Substitutions in a minibinder modelled against a phage tail terminator family protein

The target was a phage tail terminator family protein from the Bacillus cereus group. Its site was a face of β-strands and bordering loops, with both nonpolar and charged side chains. All structures and outcomes below were computed, and none rests on a binding measurement.

Target sequence: MNTNYETENVMQTYEDALVAKLLEIFPTYDIFTAVSGQQLTDNCLVVDIRLSNLQRESESVQRRTIMTDIGVMSTEGEYAVENKLMSITHLSFGNITKVIKSARFNKVDGLYHLTFSIYLTEIL

Starting binder sequence: VDKEAEFAFLVFFRRFLLALAKSGVNPSRVKAGYKYWRSQVKEFVEENPDYSDDDFDDDDDDALLRLRR

The two are predicted to dock like this:
Amino acid sequence: MNTNYETENVMQTYEDALVAKLLEIFPTYDIFTAVSGQQLTDNCLVVDIRLSNLQRESESVQRRTIMTDIGVMSTEGEYAVENKLMSITHLSFGNITKVIKSARFNKVDGLYHLTFSIYLTEIL
Amino acid sequence: VDKEAEFAFLVFFRRFLLALAKSGVNPSRVKAGYKYWRSQVKEFVEENPDYSDDDFDDDDDDALLRLRR
Repeated sequence: MNTNYETENVMQTYEDALVAKLLEIFPTYDIFTAVSGQQLTDNCLVVDIRLSNLQRESESVQRRTIMTDIGVMSTEGEYAVENKLMSITHLSFGNITKVIKSARFNKVDGLYHLTFSIYLTEIL
Repeated sequence: VDKEAEFAFLVFFRRFLLALAKSGVNPSRVKAGYKYWRSQVKEFVEENPDYSDDDFDDDDDDALLRLRR
């Protein structure tokens, strides 16, 4: 009967913490947590958060992955946005603190993208 | 190794570009981003023959077609 209660709580807590962090770094930007159906703006971030399917590692250990993509449209100078995004090295949500090690950053003429994954390991 | 992560990025980035195009935000930057995206999809498909261009073309091409001009 150990269901998805922790998973649902973790994802909401993660999204809230990520949005709060992004607001701290980009205080004048609009933040959207959905890609479709949004009226985007000249200074905005679009956040897409996905949880992978459950992966059983053993009889007593399972893993899920939180996958995050952040797209940035900005009128600021090209290095200002990059420096702000690269400052995201840790994220704390609930009782969890994770180091962001496998981040991928792309920059294309004022369009910026950061992607990373966070592993959640659970003991059954 | 990271082909699933690259695929997810390309799917997300196209959706991001489409949303920007529909919003009318900075069309010249969106056009440059779409050109970049197309080149990355081409490279990805060449390196990963299990995928095709169709894996990245979903709906609503009209806004992106304007960017090709």

The 69-residue binder initially laid its first helix across the strands, from target Arg104 at one end to target Leu40 at the other. The following loop and second helix reached target Met73 and Asn106. Each step altered the binder and was compared with the reference, the best design up to that point, beginning with the starting sequence.

Step 1. The substitution p.Asp54Glu left predicted affinity essentially unchanged. Neither side chain at this loop position made a persistent contact with the target, so lengthening it while keeping its charge had little to act on. The reference was retained.

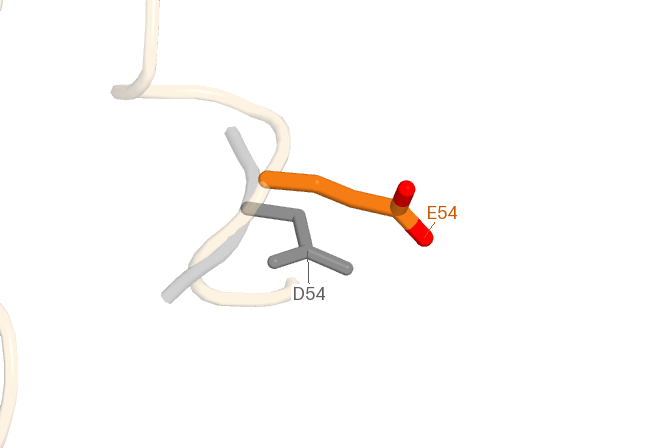
Binder p.Asp54Glu, with no target residue near enough to draw; close-ups show old side chains in gray, new ones in orange and target residues in blue. Dashes in these pictures mark polar contacts in a single prediction; the description keeps to bonds found in a majority of the models.

Step 2. With p.Ser23Thr, predicted affinity decreased sharply. Ser23, late in the first helix, had hydrogen-bonded to the backbone of target Gln38 and Leu40, and its own backbone had bonded to target Gln39. The variant could not be placed reliably on the target. Threonine keeps the hydroxyl but adds a methyl branch, which may not have fitted so close to the target loop. Ser23 was kept.

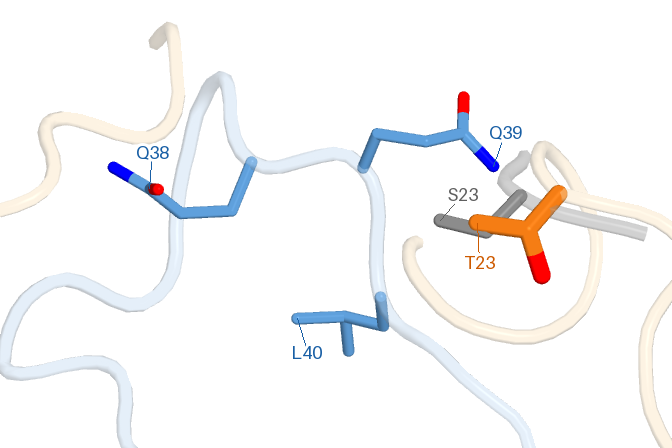
Binder p.Ser23Thr, laid onto the earlier design's pose, beside target Gln38, Gln39 and Leu40.

Step 3. The calculation strongly disfavored p.Glu6Pro/p.Phe16Met/p.Leu20Val, which was discarded. In the first helix, Glu6 had formed a salt bridge with target Arg104, Phe16 had covered target Leu40, Val46, Gly71 and Val72, and Leu20 had met target Leu40 and Met73. No dependable binding mode emerged. Proline can disrupt a helix, and the other substitutions reduced nonpolar bulk, but their effects could not be separated.

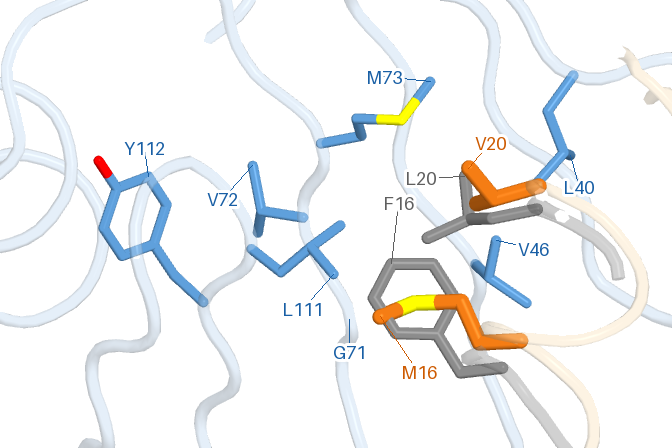
Binder p.Phe16Met/p.Leu20Val near target Leu40, Val46, Gly71, Val72 and Met73.

Step 4. The variant p.Glu6Asn/p.Phe12Leu/p.Phe16Tyr was predicted to bind worse and was dropped. Asn6 reached target Arg104 with a hydrogen bond in place of the salt bridge. Phe12 had spanned target Val35, Val46, Asp48, Asp69 to Gly71, and His113, whereas Leu12 lay over target Met67 to Asp69. Tyr16 kept target Val46 and Gly71 but lost Leu40. The binder had moved, taking its Ala19 and Leu20 off target Leu40 and bringing its Arg15 near the like-charged target Arg50. This displacement plausibly explained the loss, though no single substitution could be blamed.

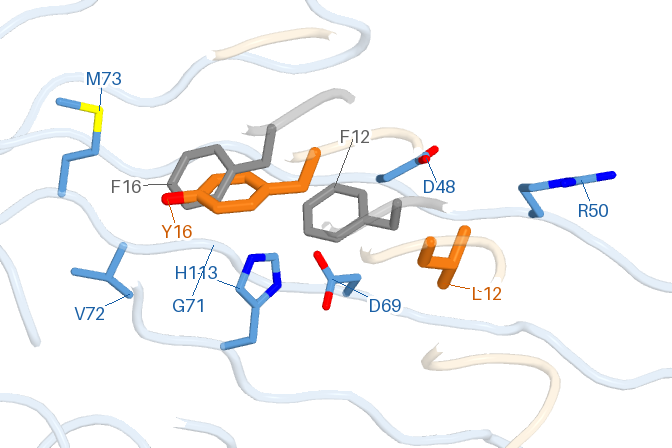
Binder p.Phe12Leu/p.Phe16Tyr near target Asp48, Asp69, Gly71, Val72 and His113.

Step 5. A large decrease in predicted affinity followed p.Glu6Trp/p.Phe9Leu/p.Val25His. Tryptophan removed the charge that had paired with target Arg104, and leucine replaced a ring lying against target Arg104, Asn106 and His113. Histidine put a larger, polar group where the loop residue Val25 had met target Thr41, Asp42 and Met73. The modelled complex was too uncertain to show which mattered, and the reference stood.

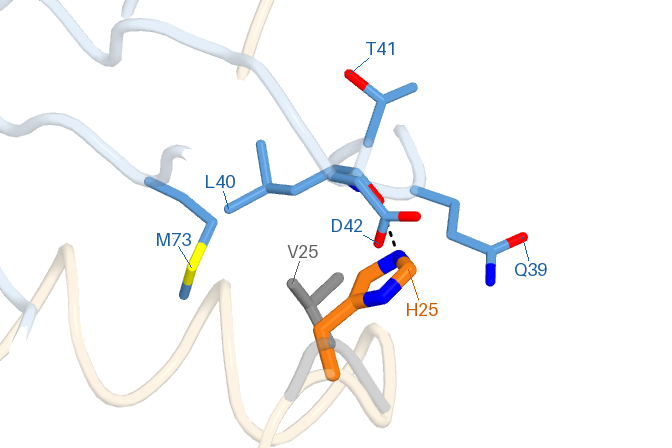
Binder p.Val25His near target Thr41, Asp42 and Met73.

Step 6. The combination p.Glu6Leu/p.Phe9Tyr/p.Gln40Asn was predicted to bind about as well as the reference and was not adopted. Leu6 only grazed target Arg104, while Tyr9 stayed against target Asn106 and His113 and added a hydrogen bond to Asn106. Binder position 40, in the second helix, remained off the interface. Either the salt bridge contributed little or the new bond offset its loss.

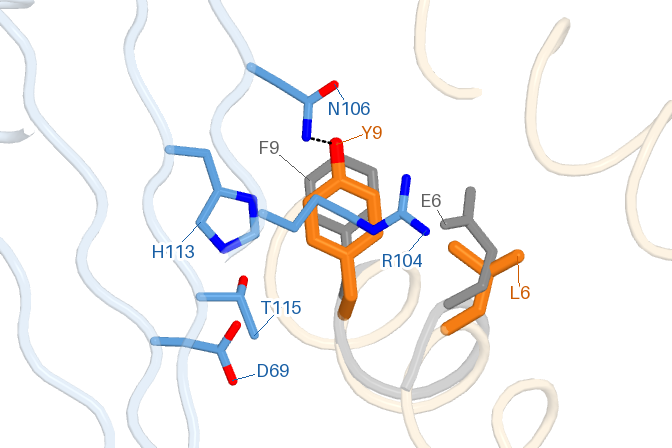
Binder p.Phe9Tyr/p.Glu6Leu near target Arg104, Asn106 and His113.

Step 7. Predicted affinity increased greatly with p.Phe9Ser. The ring had rested against target Arg104, Asn106 and His113, whereas the serine hydrogen-bonded to target Asp69. Binder Ala8 also gained contact with target Arg50, and binder Tyr36 lay closer against target Asn106. A small hydroxyl group apparently suited this polar patch better than a bulky ring, and may have let the helices settle. This variant became the reference.

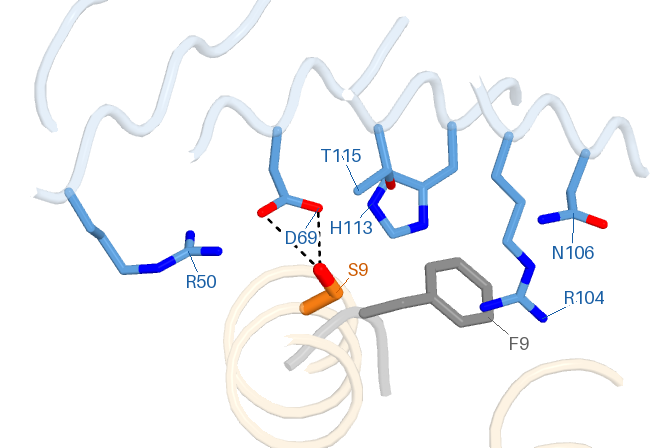
Binder p.Phe9Ser among target Asp69, Arg104, Asn106 and His113.

Step 8. The calculation was indifferent to p.Ala19Leu. Alanine in the first helix had touched target Leu40, and leucine extended to target Val35 and Ser36 as well. There was evidently room for it, but the added contact brought no predicted benefit, and Ala19 was retained.

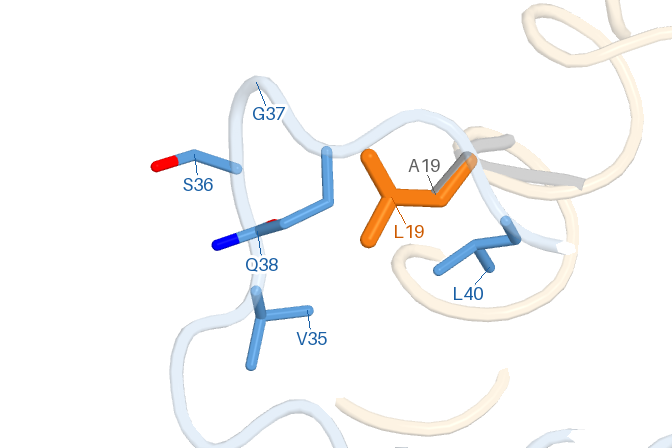
Binder p.Ala19Leu near target Val35, Ser36 and Leu40.

Step 9. The substitutions p.Leu20Trp/p.Ser23Tyr/p.Val25Met lowered predicted affinity substantially and were rejected. Trp20 kept target Met73 but lost Leu40. Tyr23 bonded to the target loop only through its backbone, and Met25 kept target Asp42 but lost Thr41 and Met73. The binder was repositioned, with its Phe16 and Ala19 also leaving target Leu40. Together, the larger side chains probably crowded this end of the site, and new contacts from the binder's C-terminal region did not compensate.

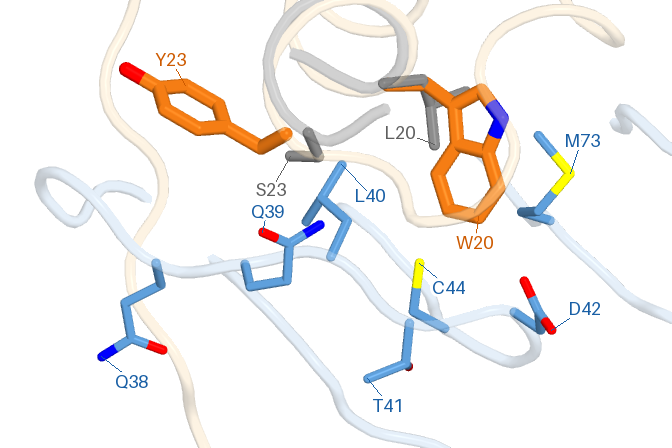
Binder p.Ser23Tyr/p.Leu20Trp near target Gln39, Leu40, Asp42 and Met73.

Step 10. For p.Phe12Asn/p.Ala19Val/p.Leu20Phe, the calculation predicted much worse binding. Asparagine replaced the ring that had stretched from target Val46 to His113, and both residues facing target Leu40 grew. No reliable arrangement of the complex was found. Loss of the broad Phe12 surface was a plausible but unisolated cause, and the reference was kept.

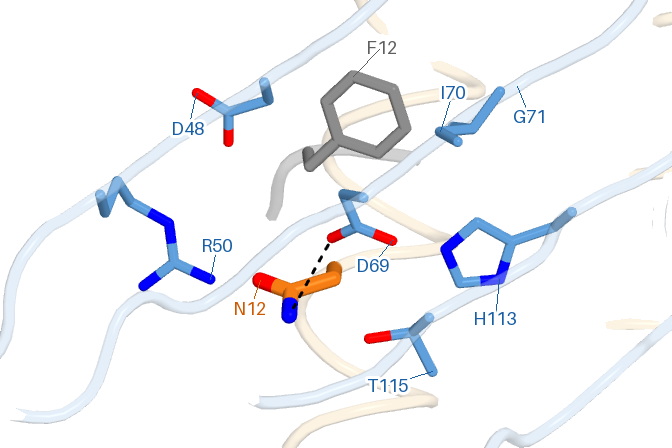
Binder p.Phe12Asn near target Asp48, Asp69, Gly71 and His113.

Step 11. The variant p.Ser9Phe/p.Lys31Arg/p.Glu46Arg was disfavored by the calculation and set aside. Phe9 returned to target Asn106 and His113, giving up the hydrogen bond to target Asp69, and the contacts gained by binder Ala8 and Tyr36 in step 7 disappeared. Binder positions 31 and 46, in the second helix, engaged the target neither before nor after. The reversal at position 9 was therefore the likeliest cause.

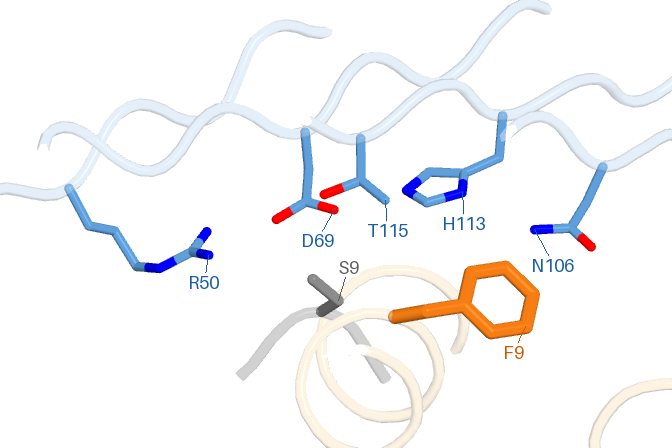
Binder p.Ser9Phe near target Asp69, Asn106 and His113.

Step 12. No appreciable change in predicted affinity came from p.Arg29Lys. Near the start of the second helix, lysine reproduced arginine's contacts with target Met73, Asp109 and Gly110 and its hydrogen bond to the backbone of target Ser74. The two long, basic side chains appeared interchangeable, and the reference did not change.

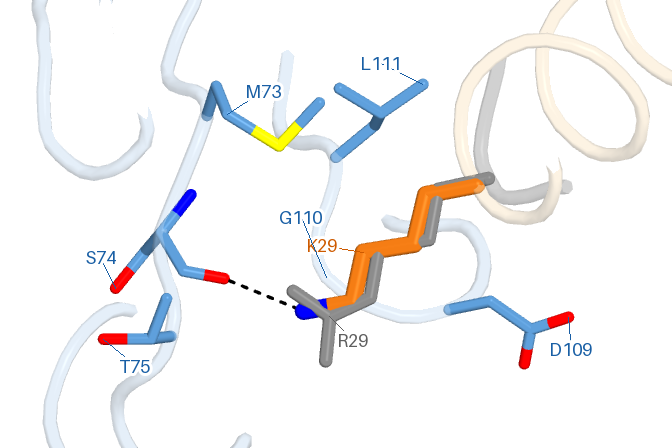
Binder p.Arg29Lys near target Met73, Ser74, Asp109 and Gly110.

Step 13. The variant p.Ala8Glu/p.Ser9Arg/p.Leu17Tyr was predicted to bind far worse and was not kept. Glu8 turned a simple contact with target Arg50 into a salt bridge, and Arg9 replaced the hydrogen bond to target Asp69 with another. Tyr17 leaned on target Leu111, which leucine had only brushed. However, the binder shifted, and its Phe12 left target Asp69, Ile70 and Gly71. Complementary charges apparently could not make up for unseating that ring.

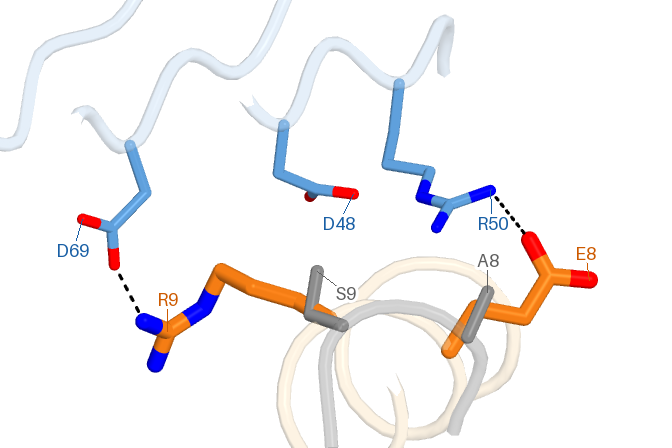
Binder p.Ser9Arg/p.Ala8Glu, with the old binder laid onto the new pose, near target Asp48, Arg50 and Asp69.

Step 14. The calculation favored p.Val1Met/p.Ser28Glu/p.Arg29Pro, which became the reference. Met1 reached target Arg104 and Thr115, where valine had made no lasting contact, and position 28 stayed clear of the target. Pro29 gave up target Ser74, Asp109 and Gly110 and sat against target Met73 and Leu111. Binder Leu20 also gained target Leu111, and the backbone of binder Asn26 bonded to target Asp42, although binder Ala8 left target Arg50. Proline is often tolerated in a helix's first turn and may have tightened this nonpolar cluster, but no substitution was tested alone.

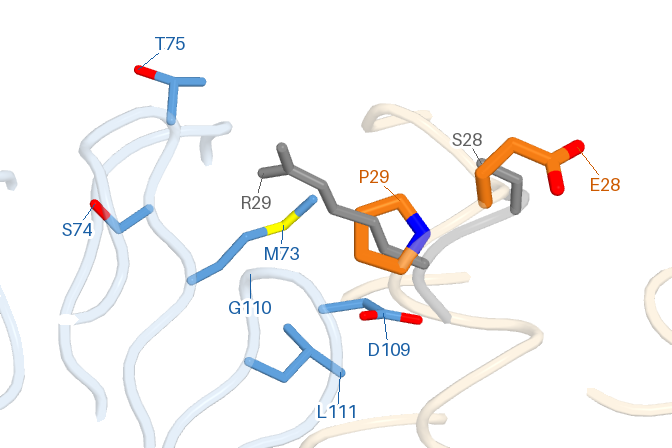
Binder p.Arg29Pro/p.Ser28Glu near target Met73, Ser74, Asp109 and Leu111.

Step 15. Introducing p.Asn26Phe decreased predicted affinity markedly. The ring met target Met73, but the backbone hydrogen bond from this loop position to target Asp42 was lost. So were the Glu6 salt bridge and the contacts of binder Phe12 with target His113 and binder Leu20 with target Leu111, despite some gains elsewhere. Asparagine may have supported a loop shape that helped seat the first helix, and it was retained.

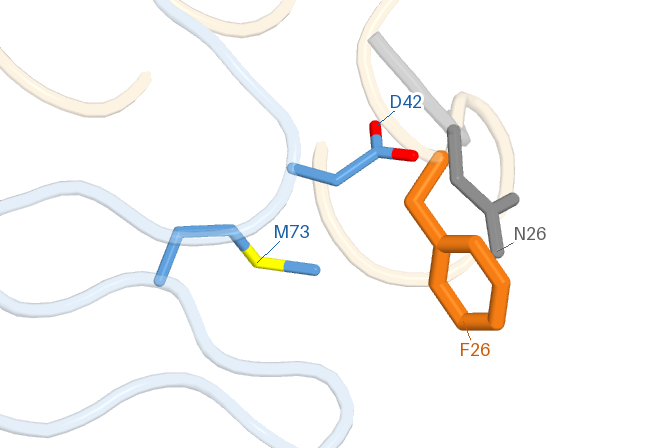
Binder p.Asn26Phe near target Asp42 and Met73.

Step 16. The single substitution p.Phe12Ile was strongly disfavored by the calculation. Isoleucine touched target Asp48, Arg50 and Asp69 but lost Val35, Val46, Ile70, Gly71 and His113. Binder Arg15 also left target Val35, and the bond to target Asp42 disappeared. Together with the leucine and asparagine variants, this suggested that the position needed a large, flat ring able to lie over target Gly71. Phe12 was kept.

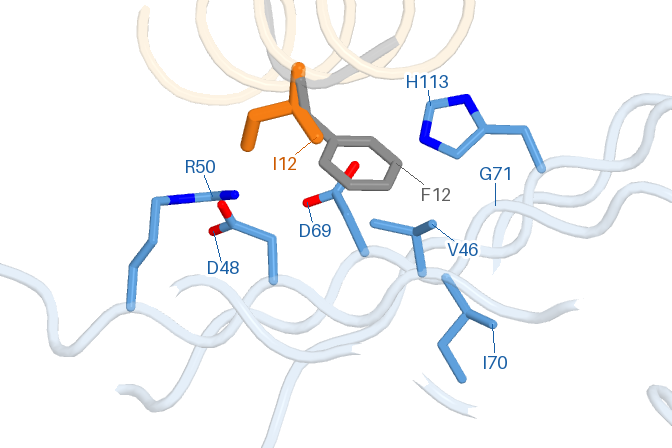
Binder p.Phe12Ile near target Val46, Asp48, Arg50, Asp69, Gly71 and His113.

Step 17. Predicted affinity held steady with p.Val30Ile. Both side chains, in the second helix, only skimmed target Leu111. Binder Ala8 and Val25 gained contacts with target Arg50 and Asp42, respectively, without evident benefit, and the reference was retained.

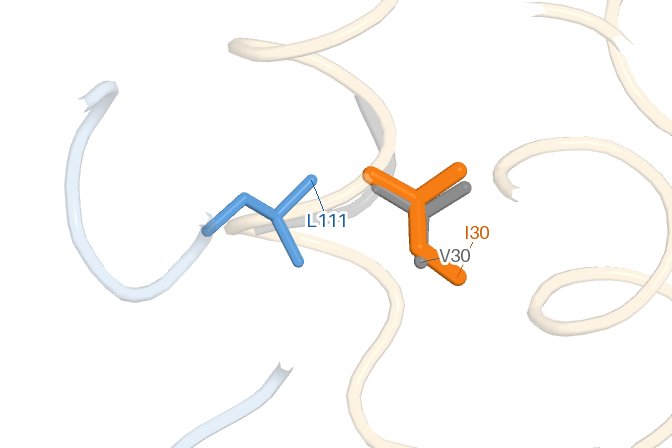
Binder p.Val30Ile beside target Leu111.

The best design overall was that of step 14, carrying p.Val1Met/p.Phe9Ser/p.Ser28Glu/p.Arg29Pro. Its interface was modelled with confidence, and it was predicted to bind far better than the starting design.

Final binder sequence: MDKEAEFASLVFFRRFLLALAKSGVNPEPVKAGYKYWRSQVKEFVEENPDYSDDDFDDDDDDALLRLRR

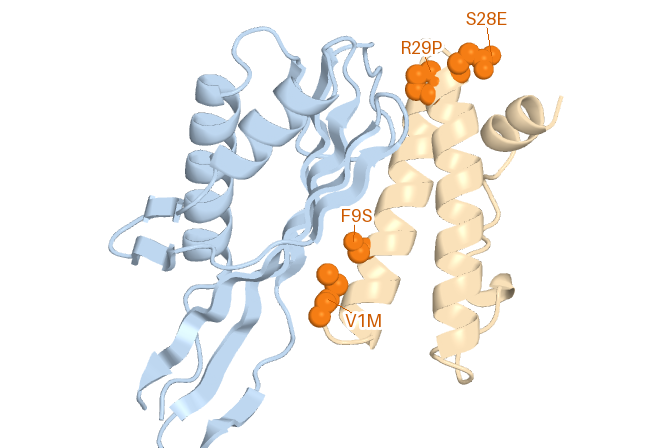
The final complex, with the target in pale blue, the binder in pale orange and side chains differing from the start as orange spheres.

Overall, the predictions favored a helix with phenylalanine at binder position 12, spread over target Val46, Gly71 and His113, and a small hydrogen-bonding serine at position 9, facing target Asp69. They also favored serine at position 23, against the backbone of target Gln38 to Leu40, and asparagine at position 26, near target Asp42. Nonpolar Phe16, Leu20 and Val25 of the binder covered the region around target Leu40 and Met73, although they were varied only in combinations. Met1 and Pro29 were favored as part of a group, while conservative changes at binder positions 30 and 54, or leucine at 19, made little difference.

The calculation argued against non-aromatic residues at binder position 12, phenylalanine at 9 or 26, even modest enlargement at 23, and combined bulk at 20, 23 and 25. Added salt bridges or contacts brought no predicted gain when the binder's Phe12 was displaced or its hold on target Leu40 was lost.